# Side-chain swaps in a nanobody against a DUF5329 domain-containing protein

The target was a DUF5329 domain-containing protein: MQKMILPALLLSVFTSAQAITPQADGEVQQLLSFVGKSQCTFIRSGSSYSAKEAQDHLSMKYGKAKDKISSSEDFINEVASKSYLTGKPYSVQCPKTSEQPAKNWLNTELKRLRGAQKS

The starting nanobody, numbered sequentially along its chain, was: QVQLQESGGGLVQAGGSLRLSCAASGRTVSRYDMGWFRQAPGKEREFVATVSPSGGDTVYADFVKGRFTLSRDNAKNMVYLQMNSLKPEDTAVYYCGAMKYGDLYDLSSEYDYWGQGTQVTVSS

Predicted complex (target, then binder):
């Protein structure tokens, strides 16, 4: 007599892929452009980076994480605001302002982008 | 443009120690994440350790944590891997790598420059 061994299938509640939508991808591209056009200094692991360097870095991270996130909020929270390896937050320092978490800085811009769409 | 050369490999008995060096030339690597990887025969190259440009963040693979220490000397354009309590399973070719944009999502394939490797052999 043989027991049937069912493989442990972790069924996701939904069969649909959690792909980022074209609208959310568009918002991410606007956020990446905002980073690159800024005159801010970006801080990762105690090192300072130019806006162009930060844009290039976050674009590469986004490309690697794209199929694992579903929204612009996910991009900010999981990709653009902290180290994947250490969990330490990224910072940004813009002219005439104090250093702040990149998460806060990007969330402010996302709100601005969405408010501008209403006008 | 950046050339990396590993040294310090060799034959050592289990429980022993080795110190690997990575000398960079062509340009300074002070703005690069630097890492060590290893490859045993018939296996894929695997991550060992990485250090941020400032030296502020160092990350180790679980299988080497507590035994290996990664450091860098930006003034000399050098990276070092101190390997203690070596085991036969540490036998591999060890590669130094440099990456312009570190902290990428789990990807050794994103390193821009690689050294030629140095053999480490740990006898039982």

Every structure and outcome here reflects a computer model's reading of the interface, not a measurement.

1. The first round tried G102K in the binder's CDR3, and it was predicted to be severely damaging. The backbone of Gly102 had hydrogen-bonded to target His57, but with lysine the nanobody found no reliable placement. A long side chain may not have fitted the loop as it stood. The starting design remained the current lead.

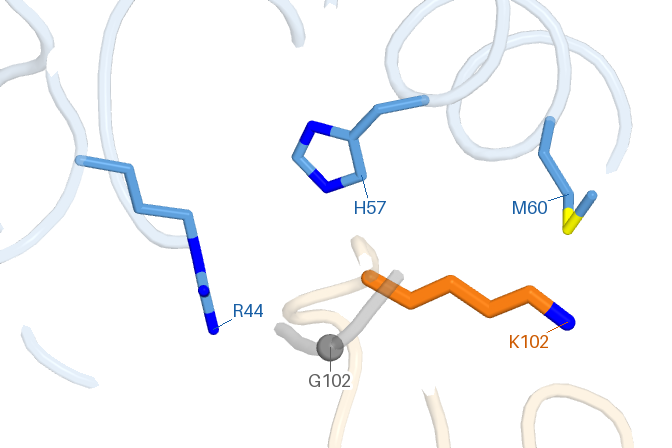
G102K near target Arg44, His57 and Met60, with the old side chain gray, the new one orange and target residues blue. Only one of the repeated predictions is pictured each time, with dashes for its possible hydrogen bonds; the text goes by what most predictions agree on, which may be fewer bonds.

2. P53R, in CDR2, was predicted to be advantageous and became the current lead. Proline had only grazed the target, whereas arginine lay against target Tyr49, paired its positive charge with Glu53 and bonded through its backbone to Ser47. The nanobody shifted, gaining hydrogen bonds from its Asp33 and Ser52 but losing salt bridges from its Arg31 and Asp33, so the benefit may have reflected the whole rearrangement.

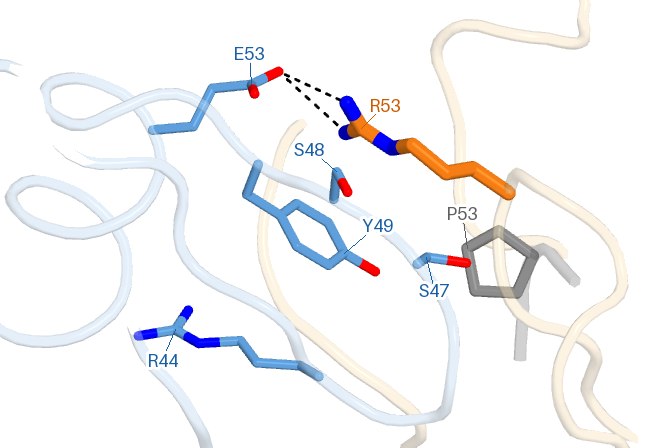
P53R with target Arg44, Ser47, Tyr49 and Glu53.

3. The CDR3 swap Y101N was predicted to be tolerated, with little change, and was not kept. Tyrosine had rested on the target helix at Glu53, Asp56 and His57. The smaller asparagine still touched Glu53 and hydrogen-bonded to its backbone and to target Arg44, apparently making up for the lost packing.

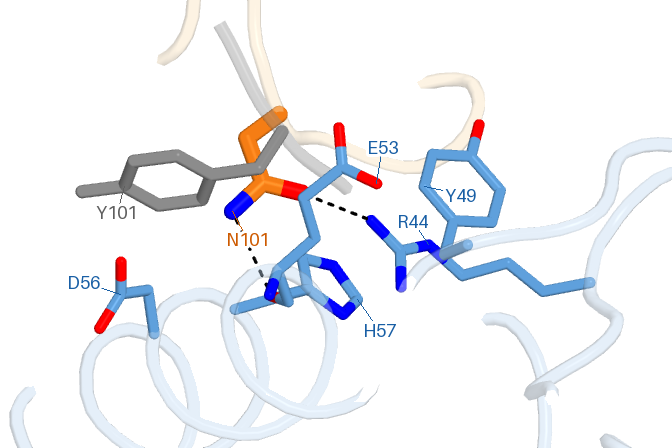
Y101N with target Arg44, Glu53, Asp56 and His57.

4. G102K returned, now alongside Arg53, and the variant was predicted to bind far more weakly than the current lead. Glycine's backbone had bonded to target Tyr49 here, while lysine again left no convincing complex. Crowding remained a plausible cause, and glycine stayed.

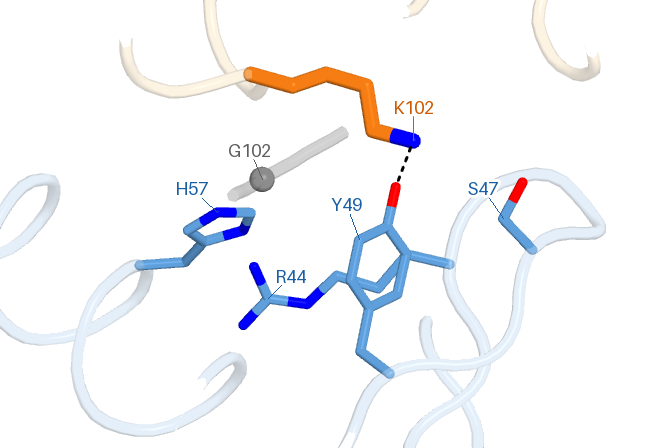
G102K with target Arg44, Ser47, Tyr49 and His57.

5. Next came G56S in CDR2, which was predicted to be damaging and was dropped. Glycine had merely brushed target Ser45, and serine hydrogen-bonded to that residue's backbone. Binder Ser54 and Tyr101 also gained bonds, but Ser52 and Arg53 lost theirs to target Ser47, perhaps outweighing the gains.

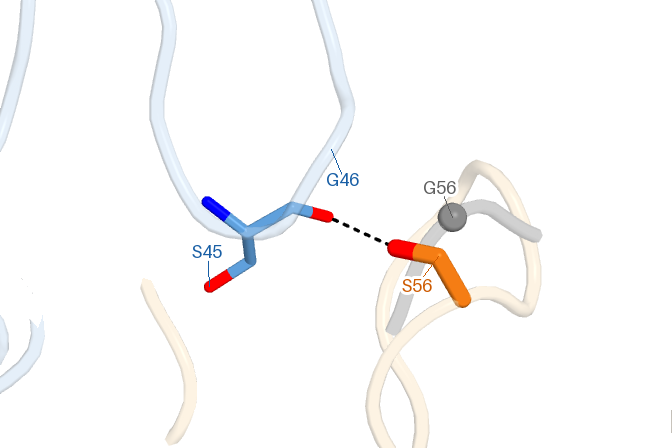
G56S beside target Ser45 and Gly46.

6. This round combined G56S, Y101N and G102K. Together they were predicted to be advantageous, and all three entered the current lead. Ser56 bonded to the backbone of target Ser45, and Asn101 to target Arg44 and the Glu53 backbone. Lys102 laid its long side chain against target Met60, while its backbone bonded to Arg44 instead of Tyr49. None had helped alone. Perhaps removing the bulky tyrosine made room for lysine, but no single swap could take the credit.

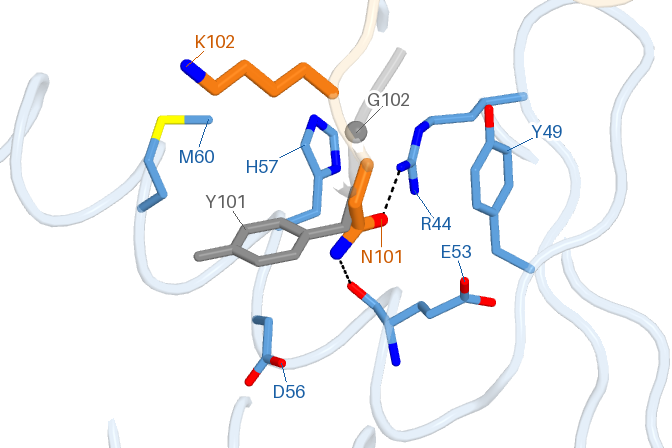
Y101N and G102K with target Arg44, Glu53, His57 and Met60.

7. With E110N in CDR3, the nanobody was predicted to bind more weakly, so glutamate stayed. Glu110 had leaned on target Lys64 and formed a salt bridge with it. Neutral asparagine offered only a hydrogen bond, suggesting that the negative charge mattered.

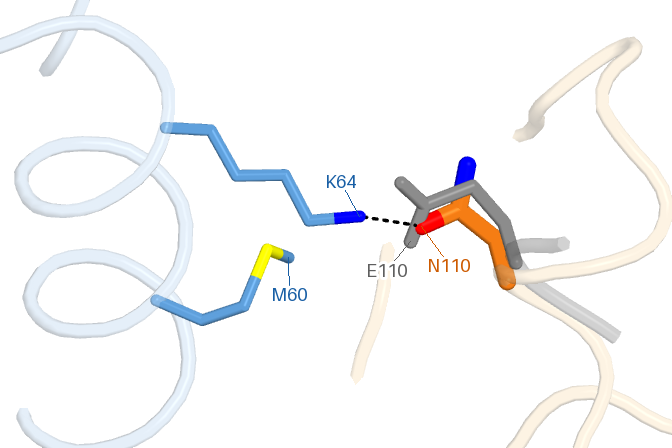
E110N near target Met60 and Lys64.

8. R53A, N101W and K102L went in together, were predicted to be very damaging, and were discarded. Alanine gave up arginine's packing on target Ser47 and Tyr49, and leucine lost lysine's contact with Met60. Tryptophan spread across target Arg44, Tyr49, Ala54, His57 and Tyr90, but the nanobody moved, and its Leu104 and Asp106 left target Leu85. The ring's broad contact did not rescue the combination, and the blame could not be pinned on one swap.

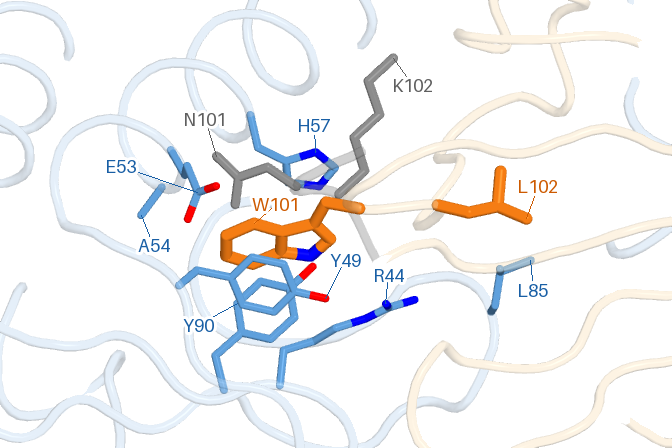
N101W and K102L near target Arg44, Tyr49, His57 and Tyr90, with the old binder overlaid on the new pose.

9. R53P restored the original proline, and this design, predicted to bind more tightly, became the current lead. Arg53 had by now lost its salt bridge and simply rested on target Ser47 and Tyr49, which proline hardly reached. However, binder Arg31 in CDR1 regained its contacts with target Ser48, Tyr49 and Glu53. The two arginines may have competed for one patch, with the better choice at position 53 depending on the surrounding loops.

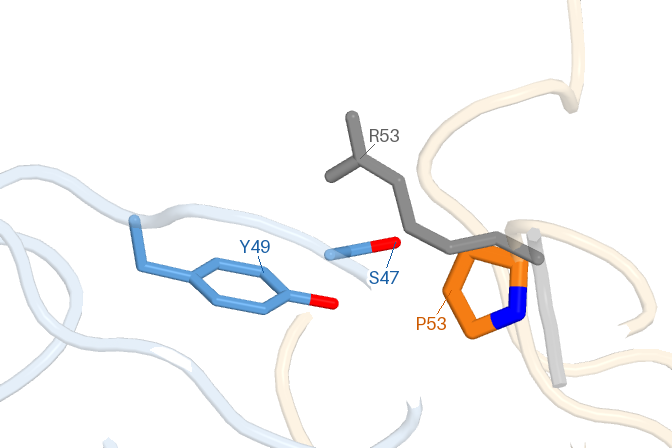
R53P beside target Ser47 and Tyr49.

10. For S52R in CDR2, the prediction was severe damage, and serine was retained. Ser52 had hydrogen-bonded to the backbone of target Ser45, whereas the arginine variant had no dependable binding position. Such a close approach to the target loop probably left little room for bulk.

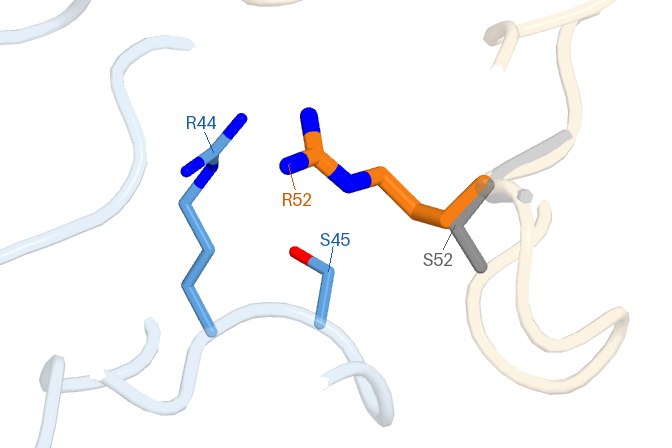
S52R near target Arg44 and Ser45, with the variant overlaid on the earlier design's pose.

11. Shortening a CDR3 side chain with L104A was predicted to be damaging, and the current lead stood. Both residues touched target Leu85, though alanine offered less hydrophobic surface. Binder Lys102 also lost its backbone bond to target His57, and Asp103 traded packing on target Arg44 for Ser83. Leucine may therefore have helped seat the loop.

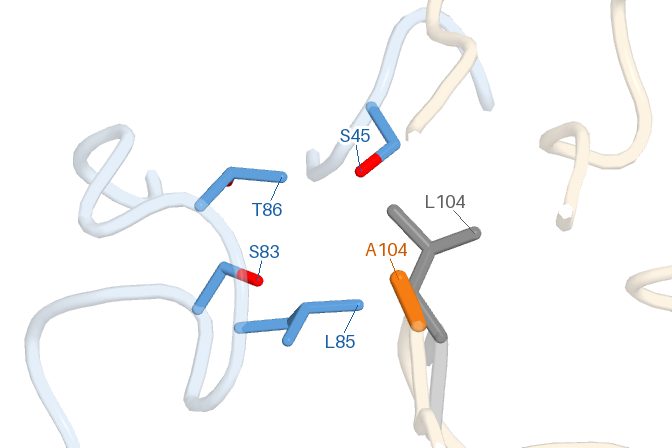
L104A with target Ser45, Ser83, Leu85 and Thr86.

12. The R31V variant, altered in CDR1, was predicted to bind much more weakly and was set aside. Arginine had bonded to the backbone of target Ser48, lain against Tyr49 and formed a salt bridge with Glu53. Valine made no lasting contact, presumably lacking both the reach and the charge.

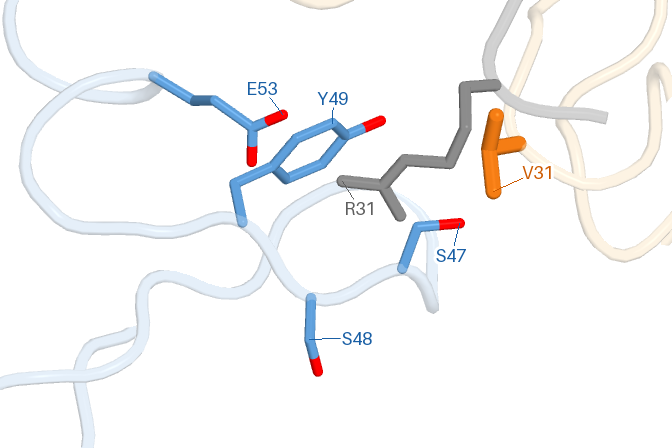
R31V with target Ser48, Tyr49 and Glu53.

13. Back in CDR3, N101E was predicted to be highly damaging, so asparagine stayed. Its amide had bonded to target Arg44 and the Glu53 backbone, but glutamate yielded no credible complex. Although Arg44 might have attracted it, glutamate could not donate a hydrogen bond and may have been repelled by target Glu53 and Asp56.

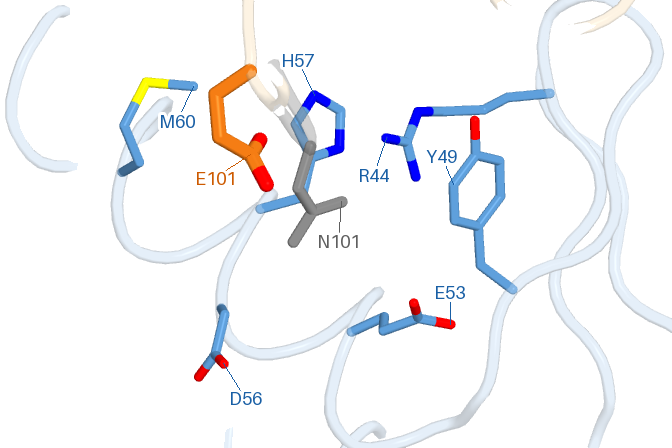
N101E near target Arg44, Glu53 and Asp56, with the variant overlaid on the earlier design's pose.

14. R31N, S54T and Y105F changed all three CDRs at once; much weaker binding was predicted, and none was kept. Asn31 lost arginine's contacts, Thr54 lost serine's bond to the target Ser45 backbone, and Phe105 sat on target Leu85 rather than Lys64 and Tyr84. Binder Asn101 and Lys102 also shed hydrogen bonds. Losing Arg31 probably contributed, given round 12, but the effects were not separated.

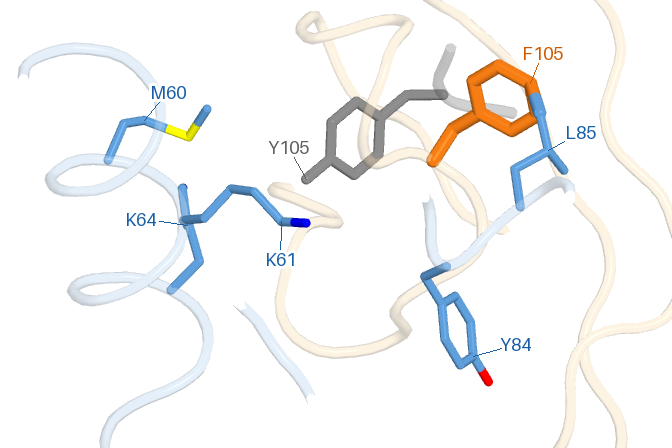
Y105F with target Lys64, Tyr84 and Leu85.

15. R31K, exchanging one positive side chain for another, was predicted to be strongly damaging and was not adopted. Lysine kept the bond to the target Ser48 backbone but neither the Tyr49 packing nor the Glu53 salt bridge. Binder Asp103 also lost its bond to target Ser83 and its packing on Tyr90. Charge alone seemed a poor substitute for arginine's flat guanidinium group.

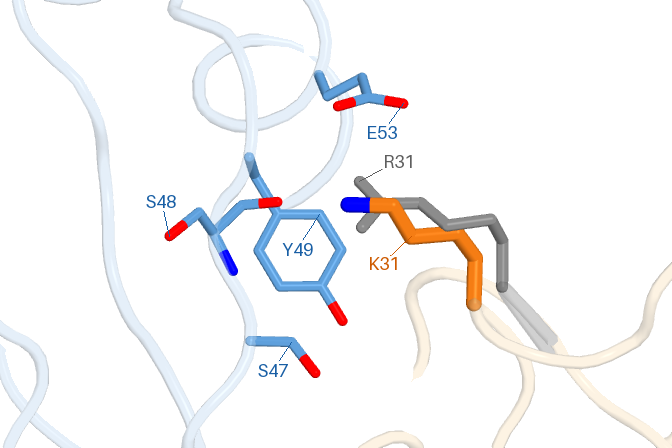
R31K with target Ser48, Tyr49 and Glu53.

The best design overall came from round 9: QVQLQESGGGLVQAGGSLRLSCAASGRTVSRYDMGWFRQAPGKEREFVATVSPSGSDTVYADFVKGRFTLSRDNAKNMVYLQMNSLKPEDTAVYYCGAMKNKDLYDLSSEYDYWGQGTQVTVSS

It differed from the start by G56S, Y101N and G102K, and was predicted to bind far more tightly, with a confidently modelled interface.

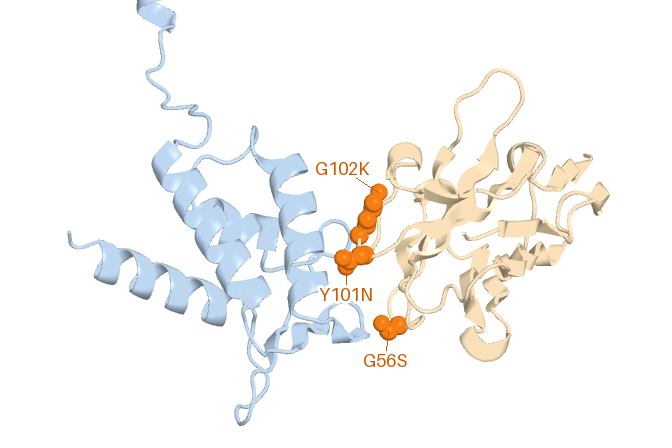
The final complex, with the target pale blue, the binder pale orange and side chains that differ from the start as orange spheres.

Against this target, the predictions favored arginine at binder position 31, spanning target Ser48, Tyr49 and Glu53, with proline at 53 once the other swaps were present. In CDR2 they favored small polar side chains, with Ser52, Ser54 and Ser56 all bonding to the target Ser45 backbone. In CDR3 they favored a neutral amide at 101 for target Arg44 and Glu53, together with lysine at 102 against Met60, leucine at 104 against Leu85 and a negative charge at 110 opposite Lys64. Binder Asp57 paired with target Lys88, Asp103 bonded to target Ser45, Ser83 and Tyr90, and Tyr105 rested on target Lys64 and Tyr84, though none of these three was tested alone.

The predictions argued against replacing Arg31, even with lysine, and against arginine at 52, glutamate at 101, trimming Leu104 or neutralizing Glu110. Ser56 and Lys102 were each disfavored alone, and were favored only when they arrived together with Asn101.